A tryptophan on a helix near the target's N-terminus offers a binder a broad aromatic face and a ring NH that can donate a hydrogen bond. The target is an excisionase family DNA binding domain-containing protein from Actinomycetes, or possibly one domain of it, and the binder is a 93-residue helical miniprotein. All structures and binding outcomes here are computed predictions, not laboratory measurements.

Target sequence: METPSAWEDRLARWQNELQLFEQLEGTPWVTLAKAEAETGVSRSALRSWYRNGEIQSRLVDGPNGPQRLVRLDAVIERAAASPRIQRRAEREVSLEAQVTLLRHRVDQLELRLAALERK

Starting binder: SEEERRIRRLLYFALLSFVDMVNEMREEGASEEEIMQVMVRAKEEVKRRFSNPEHQELAMRIMVKAAEGGLSPVDVLEMFVEFLERRIKRAEA

The two are predicted to dock like this:
């Protein structure tokens, strides 16, 4: 009896996210998972924002059905323009704030390393 | 180079999303055996997608720690920062 288990379904979803990451490279569009990883903004906040039209989104056909994509630049701008989110993060020392700071550090290090690797 | 940076960005996303997946599985009551199966299969995926042994080594460390007791997203980012800092230090030496 070989039916897909819950862990096999989760693994397949993880593999699908990696494939989408590669396919969307160089475009302004990201999955909600990618946006969260890059910015620290929760998926709940991201959903609220695209449902209210506060960030640009689109629905595309994906390997496992429809996939919601958002513009990463819109997410960054919306997060920066929201004093509520900034104040909450600072006051609560949230994981979202720590991820944002560390993500910026990773970006700086990646640019520096890429320059060194050209030599 | 631009290609090497692209590979590292995929590595970072793969590891962070793997850790999120395992943490969610644990919260939903997944067994240690199920988590081990996911880790074994994810290791195979990483070996297939990433040829750089340093990338594979970093991935192994993160995946084992996540499977053993879990990691937060902050933990993963700090490990990736340390990895990048070591690479830069070698490149500047």
């Amino acid at each position: 009896m070989e039916t897909p288990s819950a862990w096999e379904d989760r693994l397949a979803r993880w593999q699908n996210e990696l494939q989408l990451f590669e396919q969307l490279e160089g475009t302004p569009w990201v999955t909600l998972a990618k946006a969260e990883a890059e910015t620290g903004v929760s998926r709940s906040a991201l959903r609220s924002w695209y449902r209210n039209g506060e960030i640009q989104s689109r629905l595309v056909d994906g390997p496992n059905g429809p996939q919601r994509l958002v513009r990463l630049d819109a997410v960054i701008e919306r997060a920066a323009a929201s004093p509520r989110i900034q104040r909450r993060a600072e006051r609560e020392v949230s994981l979202e704030a720590q991820v944002t700071l560390l993500r910026h550090r990773v970006d700086q290090l990646e640019l520096r390393l890429a320059a060194l690797e050209r030599k | 180079s631009e290609e090497e940076r692209r590979i590292r960005r995929l590595l970072y996303f793969a590891l962070l999303s793997f850790v999120d997946m395992v943490n969610e599985m644990r919260e939903e009551g997944a067994s240690e055996e199920e988590i081990m199966q996911v880790m074994v299969r994810a290791k195979e995926e990483v070996k297939r997608r990433f040829s750089n042994p340093e990338h594979q080594e970093l991935a192994m460390r993160i995946m084992v720690k996540a499977a053993e007791g879990g990691l937060s997203p902050v933990d993963v980012l700090e490990m990736f920062v340390e990895f990048l800092e070591r690479r830069i230090k070698r490149a500047e030496a």

That tryptophan is the target's W14. The binder's first three helices gather around it, while helix 4 lies along the target's C-terminal helix, from V99 to L116.

## Round 1

S1→A/R8→M/R9→L is predicted to bind far worse than the starting design. Near the binder's N-terminus, R8 and R9 form salt bridges with the target's E117 and E25, and the S1 backbone hydrogen-bonds to E117. The variant has no reliable placement on the target. Losing positive charges beside these acids is a plausible cause.

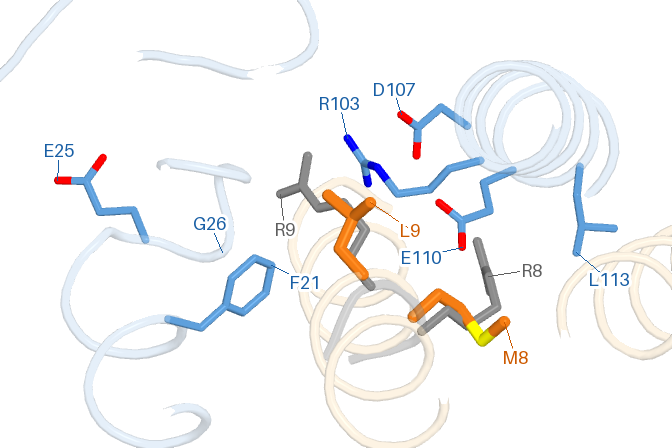
R9→L and R8→M near the target's E25, E110 and L113, with old side chains gray, new ones orange and target residues blue. Here and below, any dashes link polar atoms that lie close in one sampled model; a bond that most other predictions lack is treated as absent in the text.

## Round 2

R8→Q/M21→G/R49→E also greatly reduces predicted binding, leaving the pose uncertain. Glutamine cannot keep the salt bridge to the target's E117, and glycine removes the helix 1 side chain that rests on the target's R10 and W14. In helix 2, an acid replaces the partner of the target's E22. Any of these could contribute.

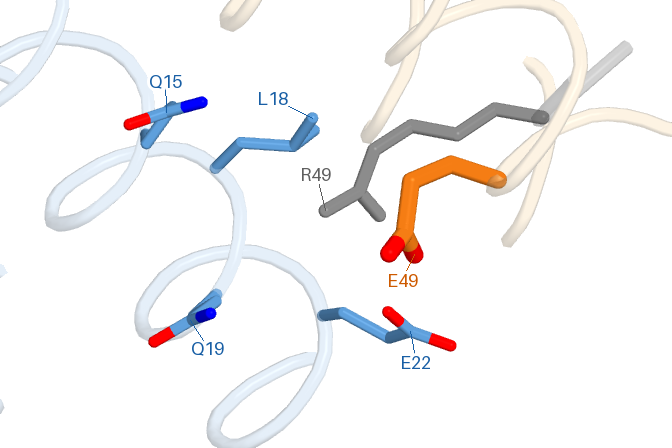
R49→E beside the target's L18 and E22.

## Round 3

D20→S/L58→F/P73→L gives a better predicted binder. In helix 1, D20 sits close to the like charge of the target's E36, whereas serine hydrogen-bonds to both E36 and R43. In helix 4, leucine packs against the target's V99, which proline only grazes. Position 58 has no lasting target contact either way.

Relieved repulsion and fuller packing may both help, despite a lost hydrogen bond from the binder's S17 to the target's W14. All three replacements are carried forward.

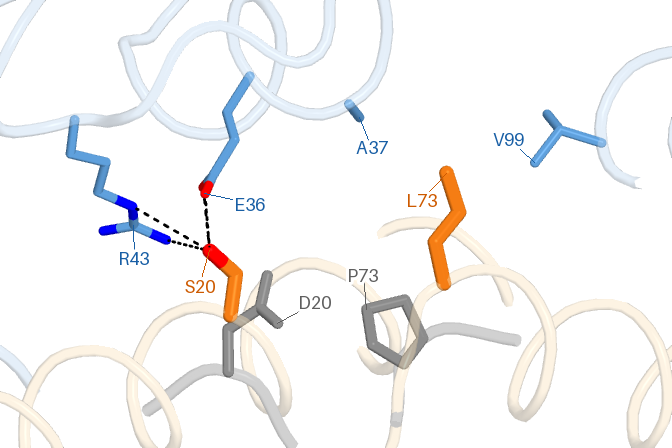
D20→S and P73→L with the target's E36, R43 and V99.

## Round 4

Y12→A/A30→S is predicted to boost binding greatly. Neither position, in helix 1 and the following loop, holds a steady target contact just before or after the change. Elsewhere, the binder's F13 gains packing on the target's A37, and S17 recovers its bond to the target's W14. The effect may be indirect, through how helix 1 settles. This becomes the best design so far.

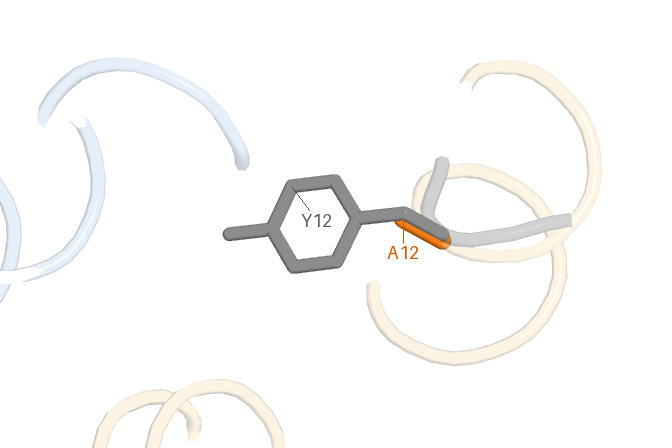
Y12→A, with no target residue near enough to draw.

## Round 5

L73→Y/L84→M is a much poorer predicted binder than the best design so far. L73, now lying against the target's E36, becomes a ring that also reaches A37. Further along helix 4, methionine keeps the target's L109 and E110 but loses V106. The binder's S20 also loses its bond to the target's E36, perhaps disturbed by the bulky tyrosine.

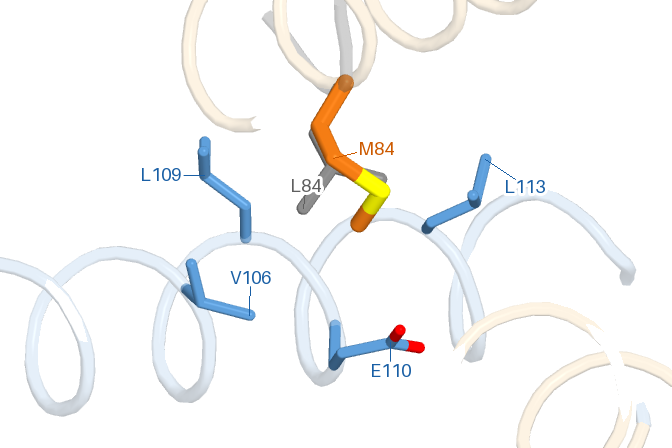
L84→M among the target's V106, L109, E110 and L113.

## Round 6

A14→K/Q37→L/E85→D is predicted to be highly damaging. The binder's A14 nestles against the target's W14 and L18, Q37 lies on the target's W7, and E85 pairs with the target's R105. No dependable pose emerges. A long, charged lysine probably suits the snug hydrophobic site poorly, though the shorter acid at 85 may matter too.

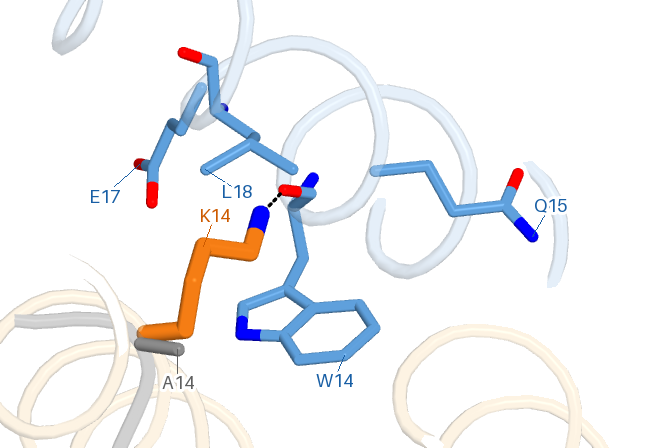
A14→K beside the target's W14 and L18.

## Round 7

With R9→N/L77→E, predicted binding is reduced. Asparagine trades the salt bridge to the target's E25 for a hydrogen bond and packing on F21 and R103. In helix 4, L77 covers the target's V99, L102 and R103, while glutamate instead pairs with R105. The binder shifts, and the new ion pair apparently cannot repay what is lost.

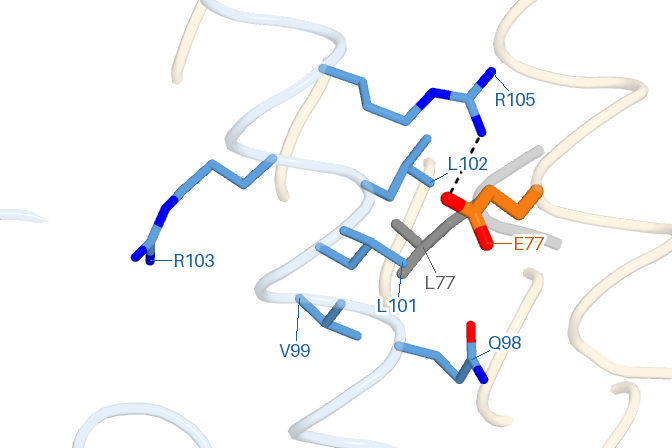
L77→E near the target's V99, L102, R103 and R105.

## Round 8

A14→T/M21→V/R49→H is predicted to bind worse. Threonine and valine keep their predecessors' partners around the target's W14, while histidine lets go of the target's L18 and E22. The binder's S17 and M63 lose contact with the tryptophan, suggesting that the β-branched side chains alter the fit around it.

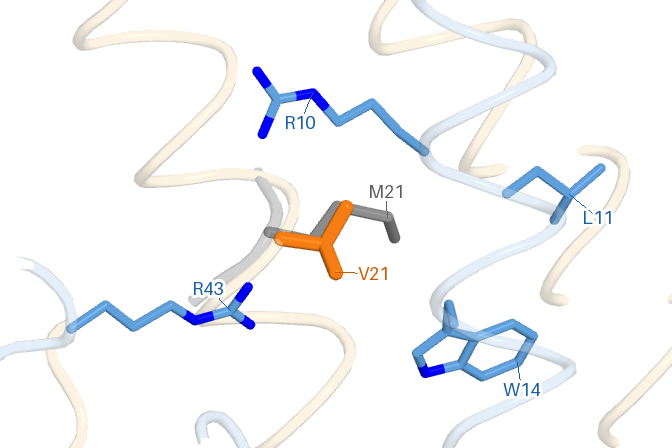
M21→V next to the target's R10 and W14.

## Round 9

V38→A/L84→S/A91→R is predicted to diminish binding. In helix 2, alanine scarcely reaches the target's W7, where valine packs. In helix 4, serine exchanges the target's V106, L109 and E110 for L113, and arginine gives up the target's L116. The pose moves, plausibly because hydrophobic support is withdrawn from both target helices.

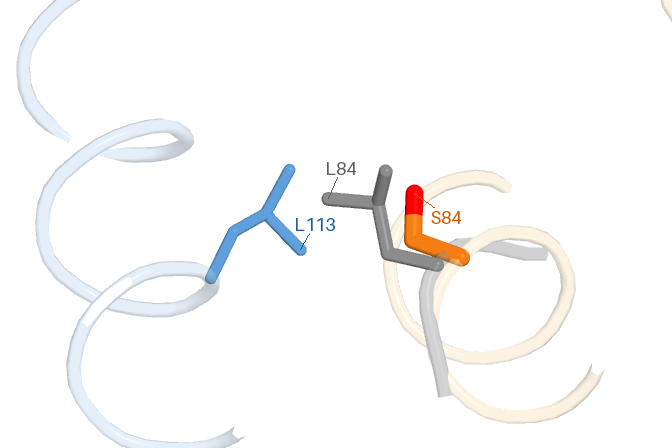
L84→S near the target's L113, with the old binder laid onto the new pose.

## Round 10

E4→N/L73→E/E85→S yields a far poorer predicted binder. Asparagine turns a like-charge encounter with the target's E117 into a hydrogen bond, and glutamate at 73 leaves the target's E36 for V99 and a salt bridge with R103. However, serine loses the target's R105 and most contact with L109, and the binder's F13 and L16 leave the target's A37. These losses seem to outweigh the polar gains.

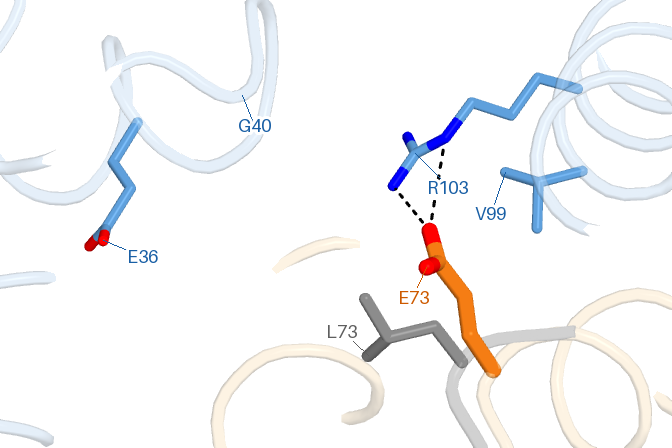
L73→E with the target's E36, V99 and R103.

## Round 11

Predicted binding falls steeply with A14→W/E28→I. The new tryptophan packs on the target's W14 and L18, but the backbone hydrogen bond made by alanine disappears, as does the binder's M63 contact with the target's W14. The large ring probably crowds the site. Isoleucine also forfeits a salt bridge to the target's R10.

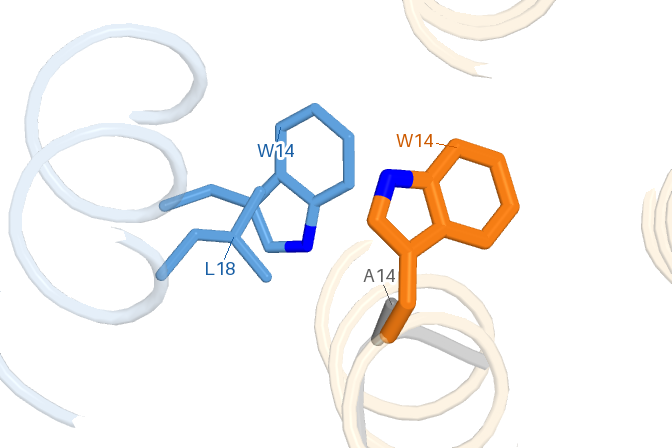
A14→W against the target's W14 and L18.

## Round 12

E28→Y/R49→T is predicted to be tolerated, with binding about unchanged. The salt bridges to the target's R10 and E22 both vanish, while the binder's E24 and E45 find partners in the target's R47 and Q19. The old bridges therefore look dispensable, which points toward the other replacements in rounds 2, 8 and 11. The variant is not carried forward.

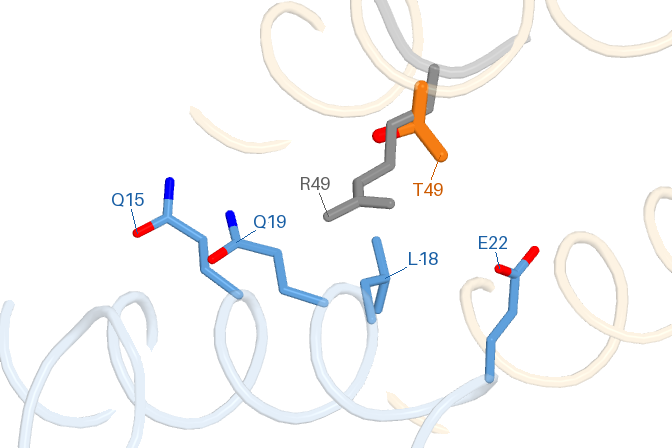
R49→T near the target's L18, Q19 and E22.

## Round 13

F13→H/S20→D/V81→I is predicted to bind much worse. In helix 1, F13 spans the target's E17, L18, F21, A33, K34 and A37, whereas the smaller, more polar histidine keeps only E17 and F21. Aspartate at 20 loses serine's bonds to the target's E36 and R43. Isoleucine extends helix 4 packing to the target's L102 and V106, apparently without compensating.

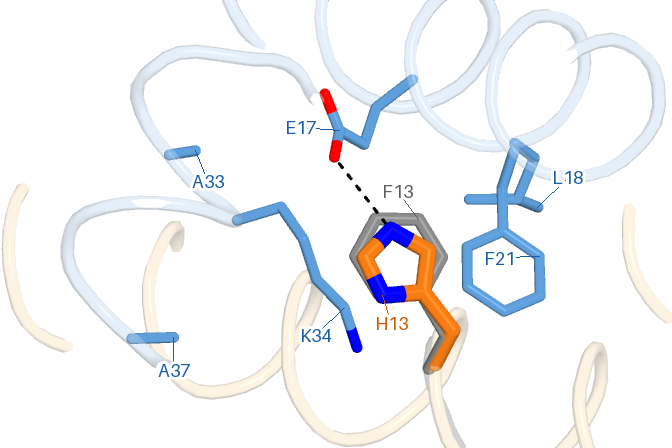
F13→H among the target's E17, L18, F21 and A37.

## Round 14

R9→F/A42→W/I88→W sharply diminishes predicted binding, and no convincing complex forms. Phenylalanine cannot pair with the target's E25. The binder's A42 lies directly on the target's W14, and I88 fits among the target's L109, R112, L113 and L116, so tryptophan may overfill either place.

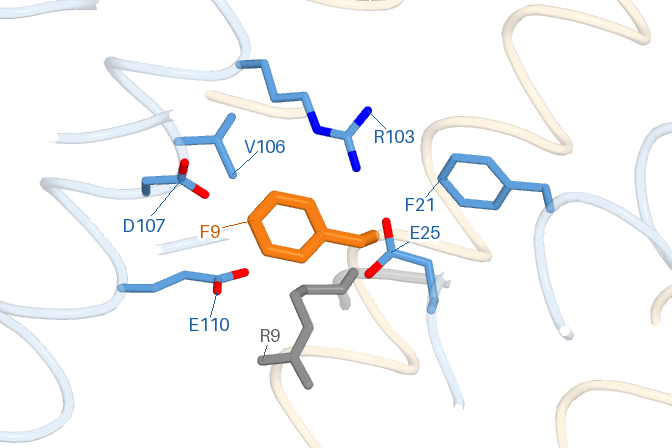
R9→F near the target's F21, E25 and R103.

## Round 15

L73→Q/L77→V/E85→A, all in helix 4, is a markedly poorer predicted binder. Glutamine leaves the target's E36, valine retains L102 but loses V99 and R103, and alanine reaches neither R105 nor L109. The binder's V74 disengages too, consistent with a general loosening of this helix from the target.

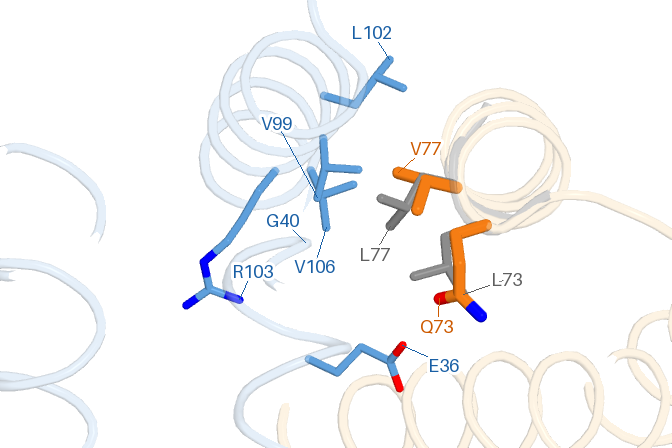
L77→V and L73→Q near the target's E36, V99, L102 and R103.

## Round 16

A14→V/S20→A/E45→L is predicted to be very damaging. Valine keeps packing but loses the backbone bond to the target's W14, and alanine has no hydroxyl for the target's E36 and R43. In helix 2, leucine adds contact with the target's L18 but cannot hydrogen-bond to Q15 as glutamate does. Extra hydrophobic surface seems a poor substitute for these bonds.

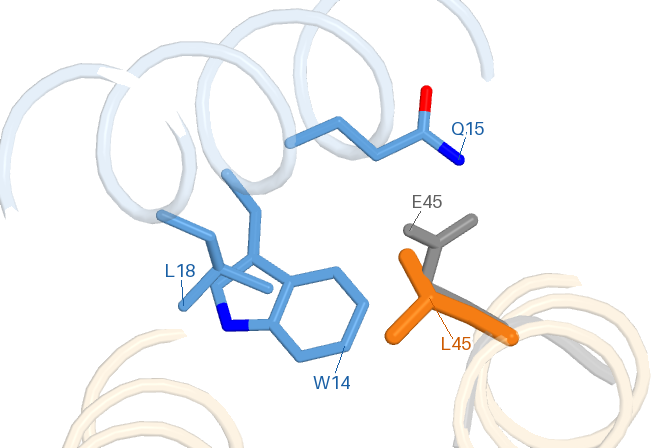
E45→L beside the target's W14, Q15 and L18.

## Round 17

For F18→W/A42→Y/E45→Y, predicted binding is greatly reduced. All three new rings touch the target's W14, as the old side chains do, but position 45 exchanges the target's Q15 and its hydrogen bond for packing on L18. Crowding around the tryptophan is a likely explanation, although no one ring can be singled out.

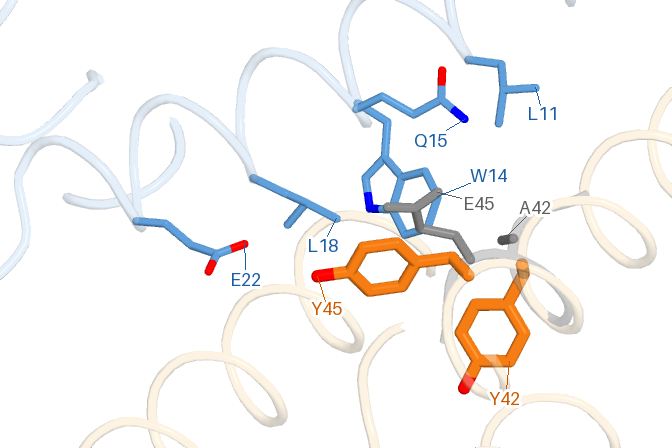
E45→Y and A42→Y around the target's W14, Q15 and L18.

## What the target asks of a binder

The best design overall comes from round 4 and carries Y12→A/D20→S/A30→S/L58→F/P73→L. It is predicted to bind far better than the start, with a confidently modelled interface.

Final binder: SEEERRIRRLLAFALLSFVSMVNEMREEGSSEEEIMQVMVRAKEEVKRRFSNPEHQEFAMRIMVKAAEGGLSLVDVLEMFVEFLERRIKRAEA

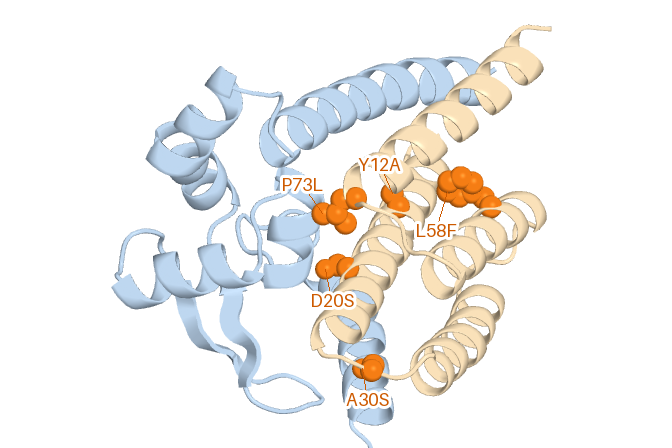
The final complex, with the target pale blue, the binder pale orange and side chains that differ from the start shown as orange spheres.

Because replacements come in groups, the preference at any one position is an inference. Around the target's W14, the predictions favor a close fit: alanines at binder positions 14 and 42, packing from F18, M21 and M63, and hydrogen bonding from S17, with E45 bonded to the target's Q15. Nearby, they favor phenylalanine at binder position 13 and a small, neutral hydroxyl at 20, facing the target's E36 and R43.

Along the target's C-terminal helix, they favor aliphatic side chains at binder positions 77, 81, 84 and 88, with leucine at 73 close by. The binder's R8, R9 and E85 supply complementary charges for the target's E117, E25 and R105, while the salt bridges from binder positions 28 and 49 appear optional.

The predictions argue against added bulk around the target's tryptophan, an acid facing its E36, and smaller or polar side chains in the hydrophobic stripe of the binder's helix 4.